# Pairing an antibody loop with a strand of ribosome hibernation promoting factor

An exposed β-strand offers backbone hydrogen bonds, but a partner has to make them while fitting its side chains among the strand's neighbours. On ribosome hibernation promoting factor from Verrucomicrobiota, those neighbours include a helix that mixes leucine with acidic residues, so the antibody Fv reviewed here faced oily and charged surfaces side by side. All structures and binding outcomes below were computed, not measured.

Target sequence: MKFILTTHNVTLTDAIEQHVLMRIEKLENIDRWLIDARVCLEKDHTGKSPEKSFKCSIRLGIRGRDLYAEDREADLYAAVDVAVKKIEQQLRQKHSRAKAKKKTVAARLKERVRTERG

Starting Fv: VH: EVQLVESGGGLVQPGGSLRLSCAASGFTGDIFVTNWVRQAPGKGLEWVGEIEYRSGSYTTHYAESVKGRFTISRDDSKNSLYLQMNSLKTEDTAVYYCARTLNPRFVLHGRQTNEAPWGQGTTVTVSS VL: DIVMTQTPLSLSVTPGQPASISCKSSQSLVWSYGITPLNWVLQKPGQSPQRLIYEVSKRDSGVPDRFSGSGSGTDFTLKISRVEAEDVGVYYCMQSLSPLTFGQGTKLEIK

Predicted structure:
Amino acid sequence: MKFILTTHNVTLTDAIEQHVLMRIEKLENIDRWLIDARVCLEKDHTGKSPEKSFKCSIRLGIRGRDLYAEDREADLYAAVDVAVKKIEQQLRQKHSRAKAKKKTVAARLKERVRTERG
Amino acid sequence: EVQLVESGGGLVQPGGSLRLSCAASGFTGDIFVTNWVRQAPGKGLEWVGEIEYRSGSYTTHYAESVKGRFTISRDDSKNSLYLQMNSLKTEDTAVYYCARTLNPRFVLHGRQTNEAPWGQGTTVTVSS
Amino acid sequence: DIVMTQTPLSLSVTPGQPASISCKSSQSLVWSYGITPLNWVLQKPGQSPQRLIYEVSKRDSGVPDRFSGSGSGTDFTLKISRVEAEDVGVYYCMQSLSPLTFGQGTKLEIK
Repeated sequence: MKFILTTHNVTLTDAIEQHVLMRIEKLENIDRWLIDARVCLEKDHTGKSPEKSFKCSIRLGIRGRDLYAEDREADLYAAVDVAVKKIEQQLRQKHSRAKAKKKTVAARLKERVRTERG
Repeated sequence: EVQLVESGGGLVQPGGSLRLSCAASGFTGDIFVTNWVRQAPGKGLEWVGEIEYRSGSYTTHYAESVKGRFTISRDDSKNSLYLQMNSLKTEDTAVYYCARTLNPRFVLHGRQTNEAPWGQGTTVTVSS
Repeated sequence: DIVMTQTPLSLSVTPGQPASISCKSSQSLVWSYGITPLNWVLQKPGQSPQRLIYEVSKRDSGVPDRFSGSGSGTDFTLKISRVEAEDVGVYYCMQSLSPLTFGQGTKLEIK
């Protein structure tokens, strides 16, 4: 998976990089066919909403439509954590729909066999 | 700040074996490729091999001139990288450096420092 | 592998005069998202290599502004606006796509 990290009004440190990378790479444990992850970290320089002054946005390239999530917090690391959880939830929902489809097919086959006997 | 220190060089006969170490101090994130590069006396720089983290595991690649004879490994508990050199030839005589480069699969906009340290080198002499 | 070709291989410069080193790659170094991982490395006498320039034109910390890099695609140039005695050594261009490859080196001497 390719990884793009962009910052606006945020000094990118080793600690920030590692925090983001560790969380983004865990997504490959859910889906090994990820194409890329585009992460943007922003600090609001206006001061209008200090409790929401940091934004993390994530666009995750997959087969089909990209997944997107964002979050704003007073703390940059918190914004990253929440944005990643939102993306993870979307990936897990994709997996759950795939499993539910397989389960529905299996249930329909069982129903057909029972009806044919009876 | 990240520092790389090579060790384990020495004099060895052709056909012999030697193991080099590259100890890292400071932060060594998974976004880097760590390379072994050598320089024969009076010659230029030559890439020997690399190790990178990819998709949950480490992957190695080697120059054709050393493939099958040299093996790169790492010990995360010691923050160290190793170059195992077997079946050494006189042509392997060189100063060996470890060096980091940013893995090209990462694009990092806004980084104030892009450190790419080289070690001080360790000398390997292969002669009879 | 990407072949890097440097010219000249040796350069003798009067102090205070400019110097220019050319590097050509066998294929375009323009990578994904517009990144060009072309570097310039200096090896001073008796020292290990150290990077001067990364991403074509970006100076590392502590590198004097008399050093400048330029170029695109396959053609790159390192310029020193006024050569000083401390600039002596061997200059290598290096691309950092996998695997690393280096130019042959350019030995800079003071005349």

Numbering is sequential along each chain, and binder residues are marked VH or VL. In the starting model, VH R105, V107 and H109 of CDR-H3 paired with the backbone of target F3, L5 and T7.

## Trial 1: VH I31R and L108E

The predictions suggested that VH I31R with L108E left affinity lower than at the start. VH I31 had rested against target L21, and VH L108 against target L5. The variant could not be placed reliably. Putting charges against leucines probably cost hydrophobic packing, though neither swap was tested alone.

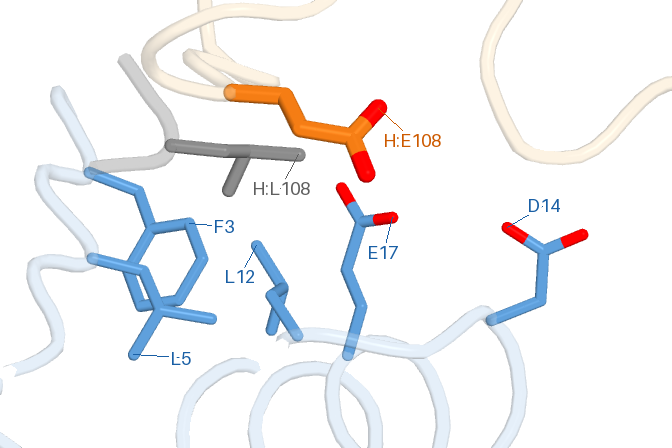
VH L108E is shown near target F3, L5 and L12, with the old side chain gray, the new one orange and target residues blue. Here and below, any dashes link polar atoms that lie close in one sampled model; only those that persist from model to model count as bonds in the text.

## Trial 2: VH F106D and G110Y

VH F106D with G110Y made the modelled binder less sticky toward the target. VH F106 had packed against target F3 and L21, while VH G110 grazed target T7 and L12. No dependable pose emerged. Aspartate may have suited the oily patch poorly, or tyrosine may have crowded the loop.

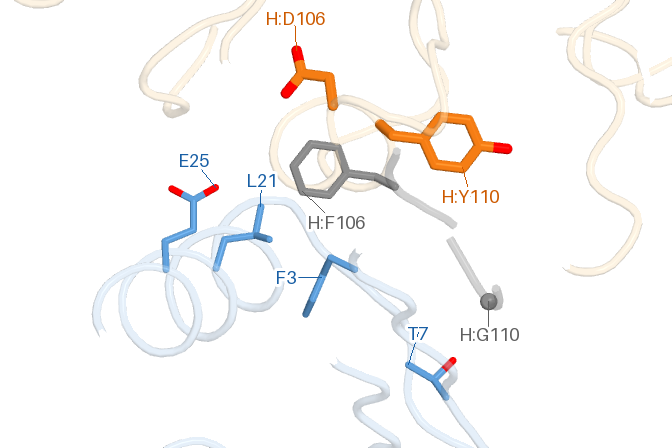
VH F106D and G110Y are laid onto the earlier pose beside target F3, T7, L21 and E25.

## Trial 3: VH S55A and VL Y33N

The pair VH S55A and VL Y33N was predicted to be affinity-reducing. VH S55 had only brushed target E28, whereas VL Y33 had lain against target I4 and R38 and hydrogen-bonded to target D36. Losing the tyrosine seemed the likelier cause, but the new contacts were uncertain.

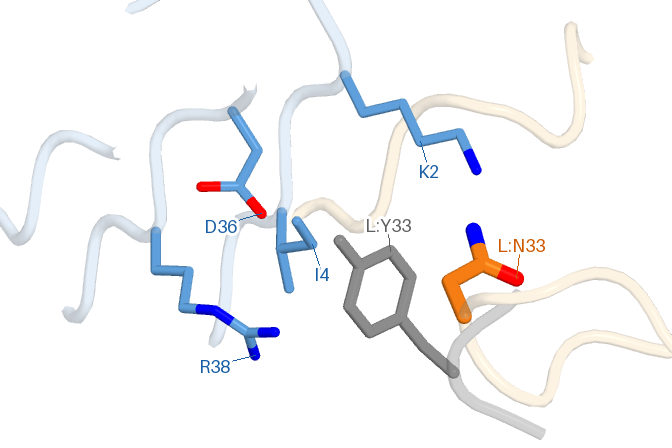
VL Y33N is laid onto the earlier pose beside target K2, I4, D36 and R38.

## Trial 4: VH F27N

VH F27N had essentially no effect on predicted binding. The phenylalanine had leaned on target D14, and asparagine kept that contact while adding a hydrogen bond. Competition from water may have left that bond worth little. The starting design remained the running best.

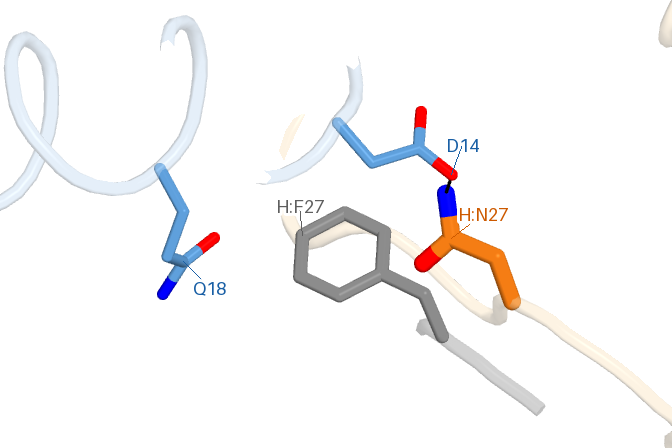
VH F27N is shown with target D14 and Q18.

## Trial 5: VH H109R and R111D

The variant with VH H109R and R111D was predicted to perform far better than the running best, and replaced it. VH R109 preserved the backbone pairing with target L5 and T7 and extended its packing from target T6 to I4 as well.

VH R111 had touched target L12 and formed salt bridges with target D14 and E17. Aspartate instead paired with the backbone of target T7, hydrogen-bonded to that threonine and to the backbone of target H8 and N9, and packed against H8. The pose shifted, bringing VH F27 against target L12, T13 and E17 and breaking the salt bridge between VH R105 and target E25. Longer strand pairing plausibly outweighed the lost salt bridges, although the two swaps were not separated.

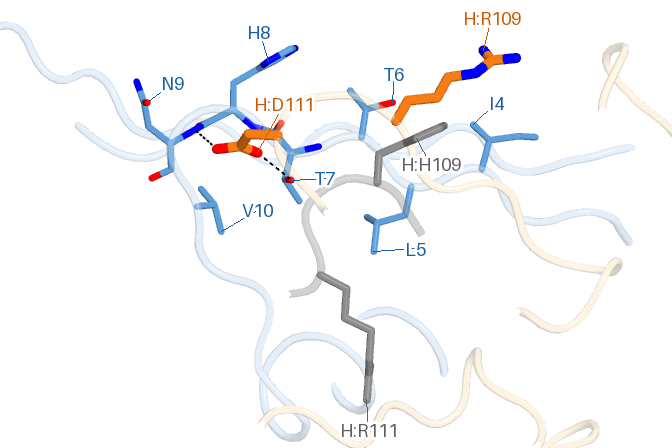
VH H109R and R111D are shown along target I4 through V10.

## Trial 6: VH R105N and R109Q

Following VH R105N and R109Q, the complex showed greatly impaired predicted binding. Both positions kept their backbone pairing. VH Q109 gained a hydrogen bond to target T6 but lost the packing against target I4. These modest changes hardly explained so large a drop, and the arginines' reach or charge may also have mattered.

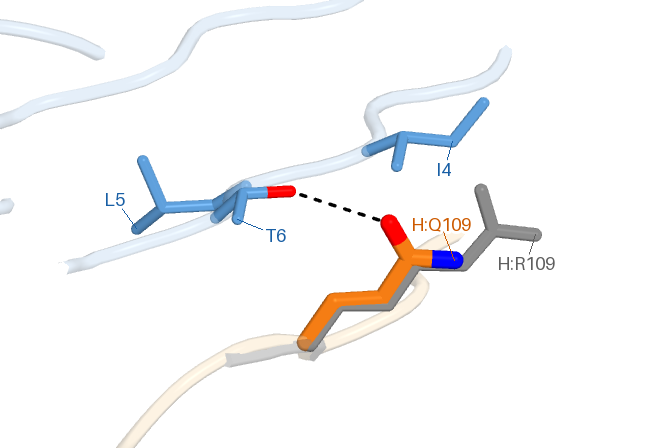
VH R109Q is shown with target I4, L5 and T6.

## Trial 7: VH F106I and D111Q

VH F106I with D111Q appeared to leave computed affinity far lower, and gave no trustworthy pose. Branched isoleucine may have fitted target F3 and L21 less well than the flat ring. Glutamine, longer than aspartate and neutral, may have disrupted the hydrogen bonds to target T7, H8 and N9.

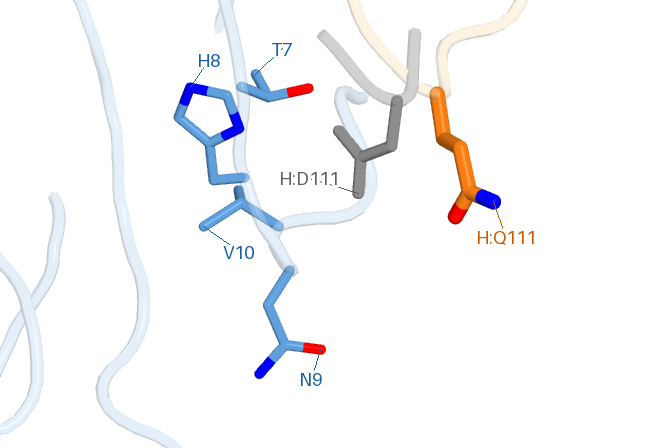
VH D111Q is shown with target T7, H8, N9 and V10.

## Trial 8: VH D111H and Q112M

In the model, VH D111H with Q112M rendered the binder much less sticky. VH D111 had bonded along target T7 to N9, while VH Q112 had bonded through its backbone to target T7 and touched target L12. The new arrangement was unresolved, but a bulky imidazole seemed a poor substitute for a compact carboxylate.

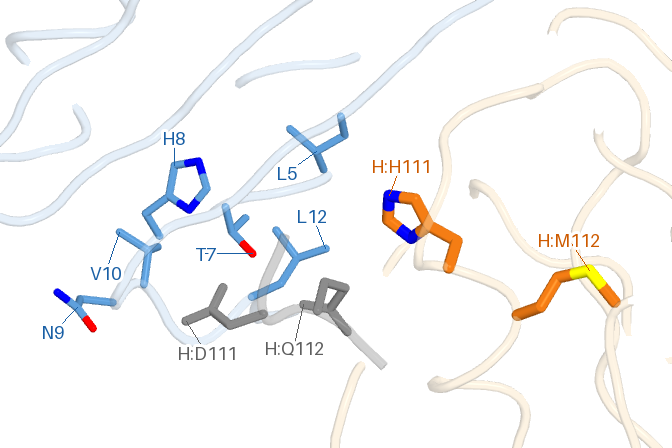
VH D111H and Q112M are laid onto the earlier pose near target T7, H8, N9 and L12.

## Trial 9: VH D111Q and Q112M

The prediction classed VH D111Q with Q112M as strongly affinity-reducing. The same contacts around target T7 were at stake, and again no pose was convincing. Loss of VH D111 was common to this trial and the previous two, which pointed to the aspartate without clearing the methionine.

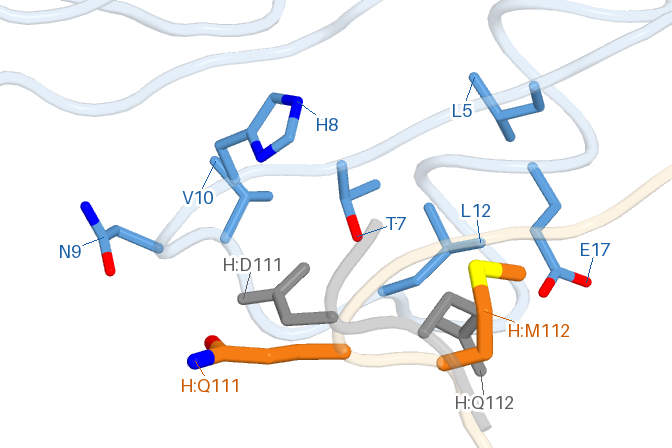
VH D111Q and Q112M are shown near target T7, H8, N9 and L12.

## Trial 10: VH Q112A

VH Q112A improved predicted binding and joined the running best. Alanine retained the backbone hydrogen bond to target T7 and packed against that threonine instead of target L12. A methyl group perhaps fitted more easily here, with less flexibility to lose on binding than glutamine or methionine.

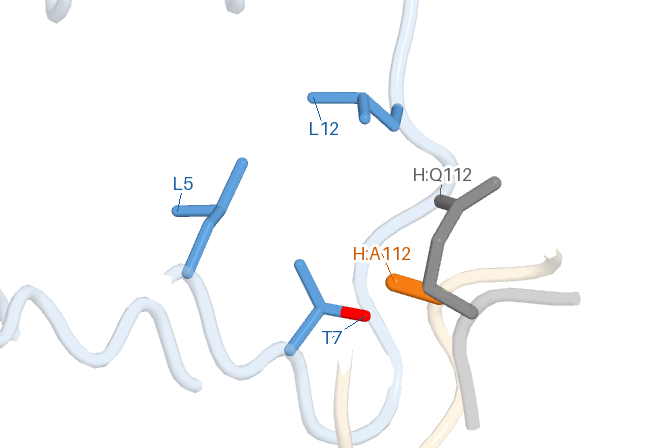
VH Q112A is shown with target L5, T7 and L12.

## Trial 11: VH G110S

The VH G110S variant was computed to perform far worse than the running best. Glycine had only skimmed target T6, T7 and H8, and the serine variant had no reliable placement, so contacts did not explain the loss. The loop may have needed glycine's small size or unusual backbone angles, consistent with the earlier tyrosine variant.

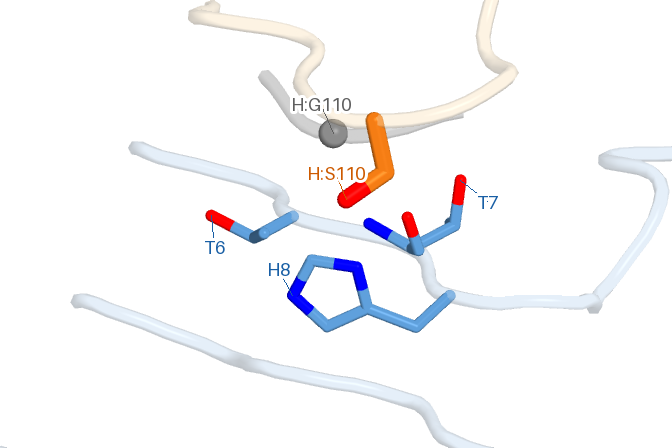
VH G110S is laid onto the earlier pose beside target T6, T7 and H8.

## Trial 12: VH T28Y and VL W31D

After VH T28Y and VL W31D, the complex showed improved modelled binding, and both swaps were carried forward. VH T28 had hydrogen-bonded to target D14, which tyrosine scarcely reached. At VL 31, aspartate turned a glancing contact with target K2 into a salt bridge. That lysine also gained a hydrogen bond from the backbone of VH P104 and lost its contacts with VL S32. The charge pair offered a plausible explanation, but neither swap was isolated.

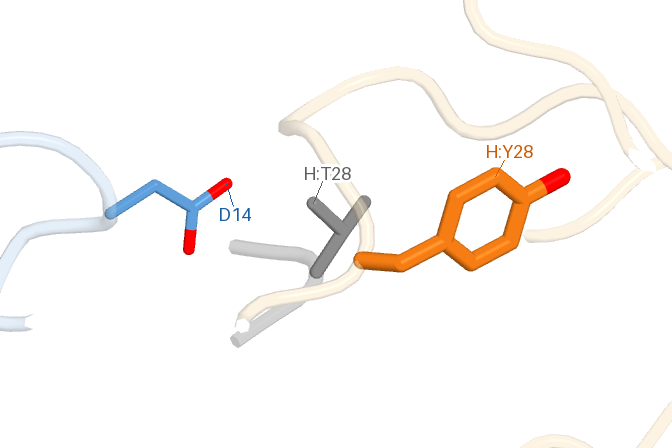
VH T28Y is shown with target D14.

## Trial 13: VL Y33N

On its own, VL Y33N left predicted affinity lower. Tyrosine had covered target K2, I4 and D36 and hydrogen-bonded to D36, while asparagine kept only the K2 contact. The shorter amide apparently could not span that surface, supporting the reading of trial 3.

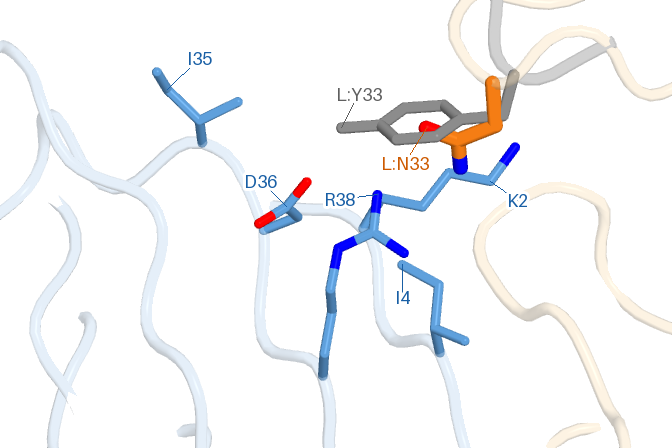
VL Y33N is shown with target K2, I4, I35, D36 and R38.

## Trial 14: VH R105G and D111K

VH R105G with D111K made the binder far less sticky in the prediction, and left its pose undetermined. VH R105 had bonded to the backbone of target M1 and F3, and glycine may have loosened that end of the pairing. At the other end, lysine reversed the charge that had sat beside target T7, H8 and N9.

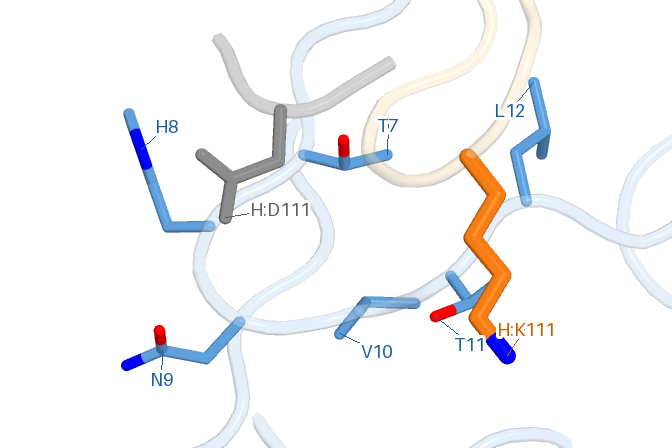
VH D111K is laid onto the earlier pose along target T7 through L12.

## Trial 15: VH R105W and F106Y

VH R105W with F106Y was predicted to be sharply affinity-reducing. Without a credible pose, the cause could only be inferred. Tryptophan may have forfeited arginine's hydrogen bond to the backbone of target M1, and tyrosine may have pushed a hydroxyl into the nonpolar contact with target F3 and L21.

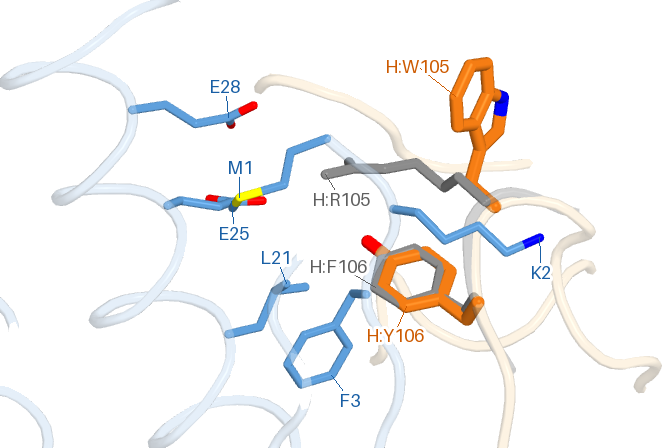
VH R105W and F106Y are shown near target M1, F3, L21 and E25.

## Trial 16: VH F106M and VL Y33N

VH F106M with VL Y33N greatly weakened computed binding. The swaps removed the rings that had met target F3 and L21 and target K2, I4 and D36, and no clear pose remained. The drop exceeded that for VL Y33N alone on the same design, suggesting that flexible methionine replaced phenylalanine poorly.

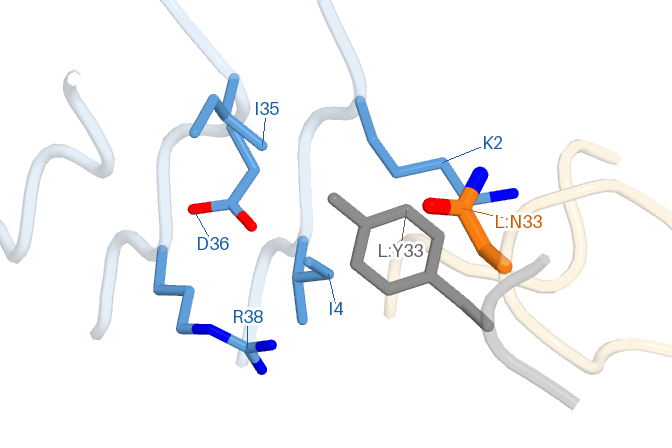
VL Y33N is laid onto the earlier pose near target K2, I4 and D36.

## What the predictions favored

The best design came from trial 12 and carried VH T28Y, H109R, R111D and Q112A with VL W31D. It was predicted to bind far better than the start, with a confidently modelled interface.

Final Fv: VH: EVQLVESGGGLVQPGGSLRLSCAASGFYGDIFVTNWVRQAPGKGLEWVGEIEYRSGSYTTHYAESVKGRFTISRDDSKNSLYLQMNSLKTEDTAVYYCARTLNPRFVLRGDATNEAPWGQGTTVTVSS VL: DIVMTQTPLSLSVTPGQPASISCKSSQSLVDSYGITPLNWVLQKPGQSPQRLIYEVSKRDSGVPDRFSGSGSGTDFTLKISRVEAEDVGVYYCMQSLSPLTFGQGTKLEIK

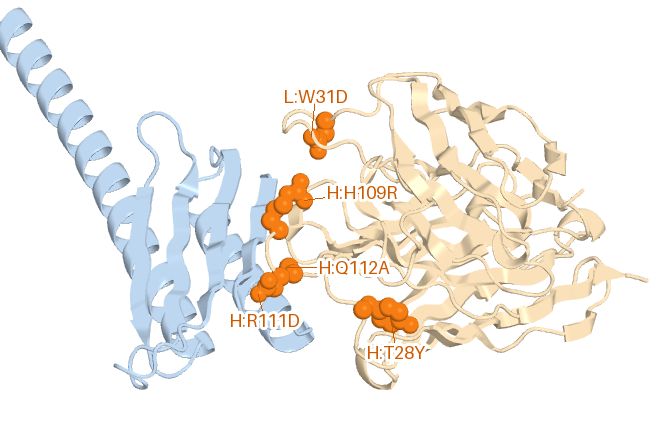
The whole final complex is shown with the target pale blue, the binder pale orange and side chains that differ from the start as orange spheres.

The predictions favored a CDR-H3 that paired with the target backbone from F3 to T7 through VH R105, V107, R109 and D111. They preferred long, cationic arginines at VH 105 and 109, then glycine at VH 110, a short carboxylate at VH 111 and a small side chain at VH 112. Hydrophobic support came from VH F106 on target F3 and L21, VH V107 on target I4, and VH L108 on target L5. Around the loop, the favored design set an acid at VL 31 against target K2, a tyrosine at VL 33 across target I4 and D36, and VH Y53 against target L21 and E25.

Single swaps argued against adding a side chain at VH 110 or shortening VL Y33. Paired swaps argued, less directly, against charges on the leucine contacts and against replacing VH F106, VH D111 or the two strand-pairing arginines.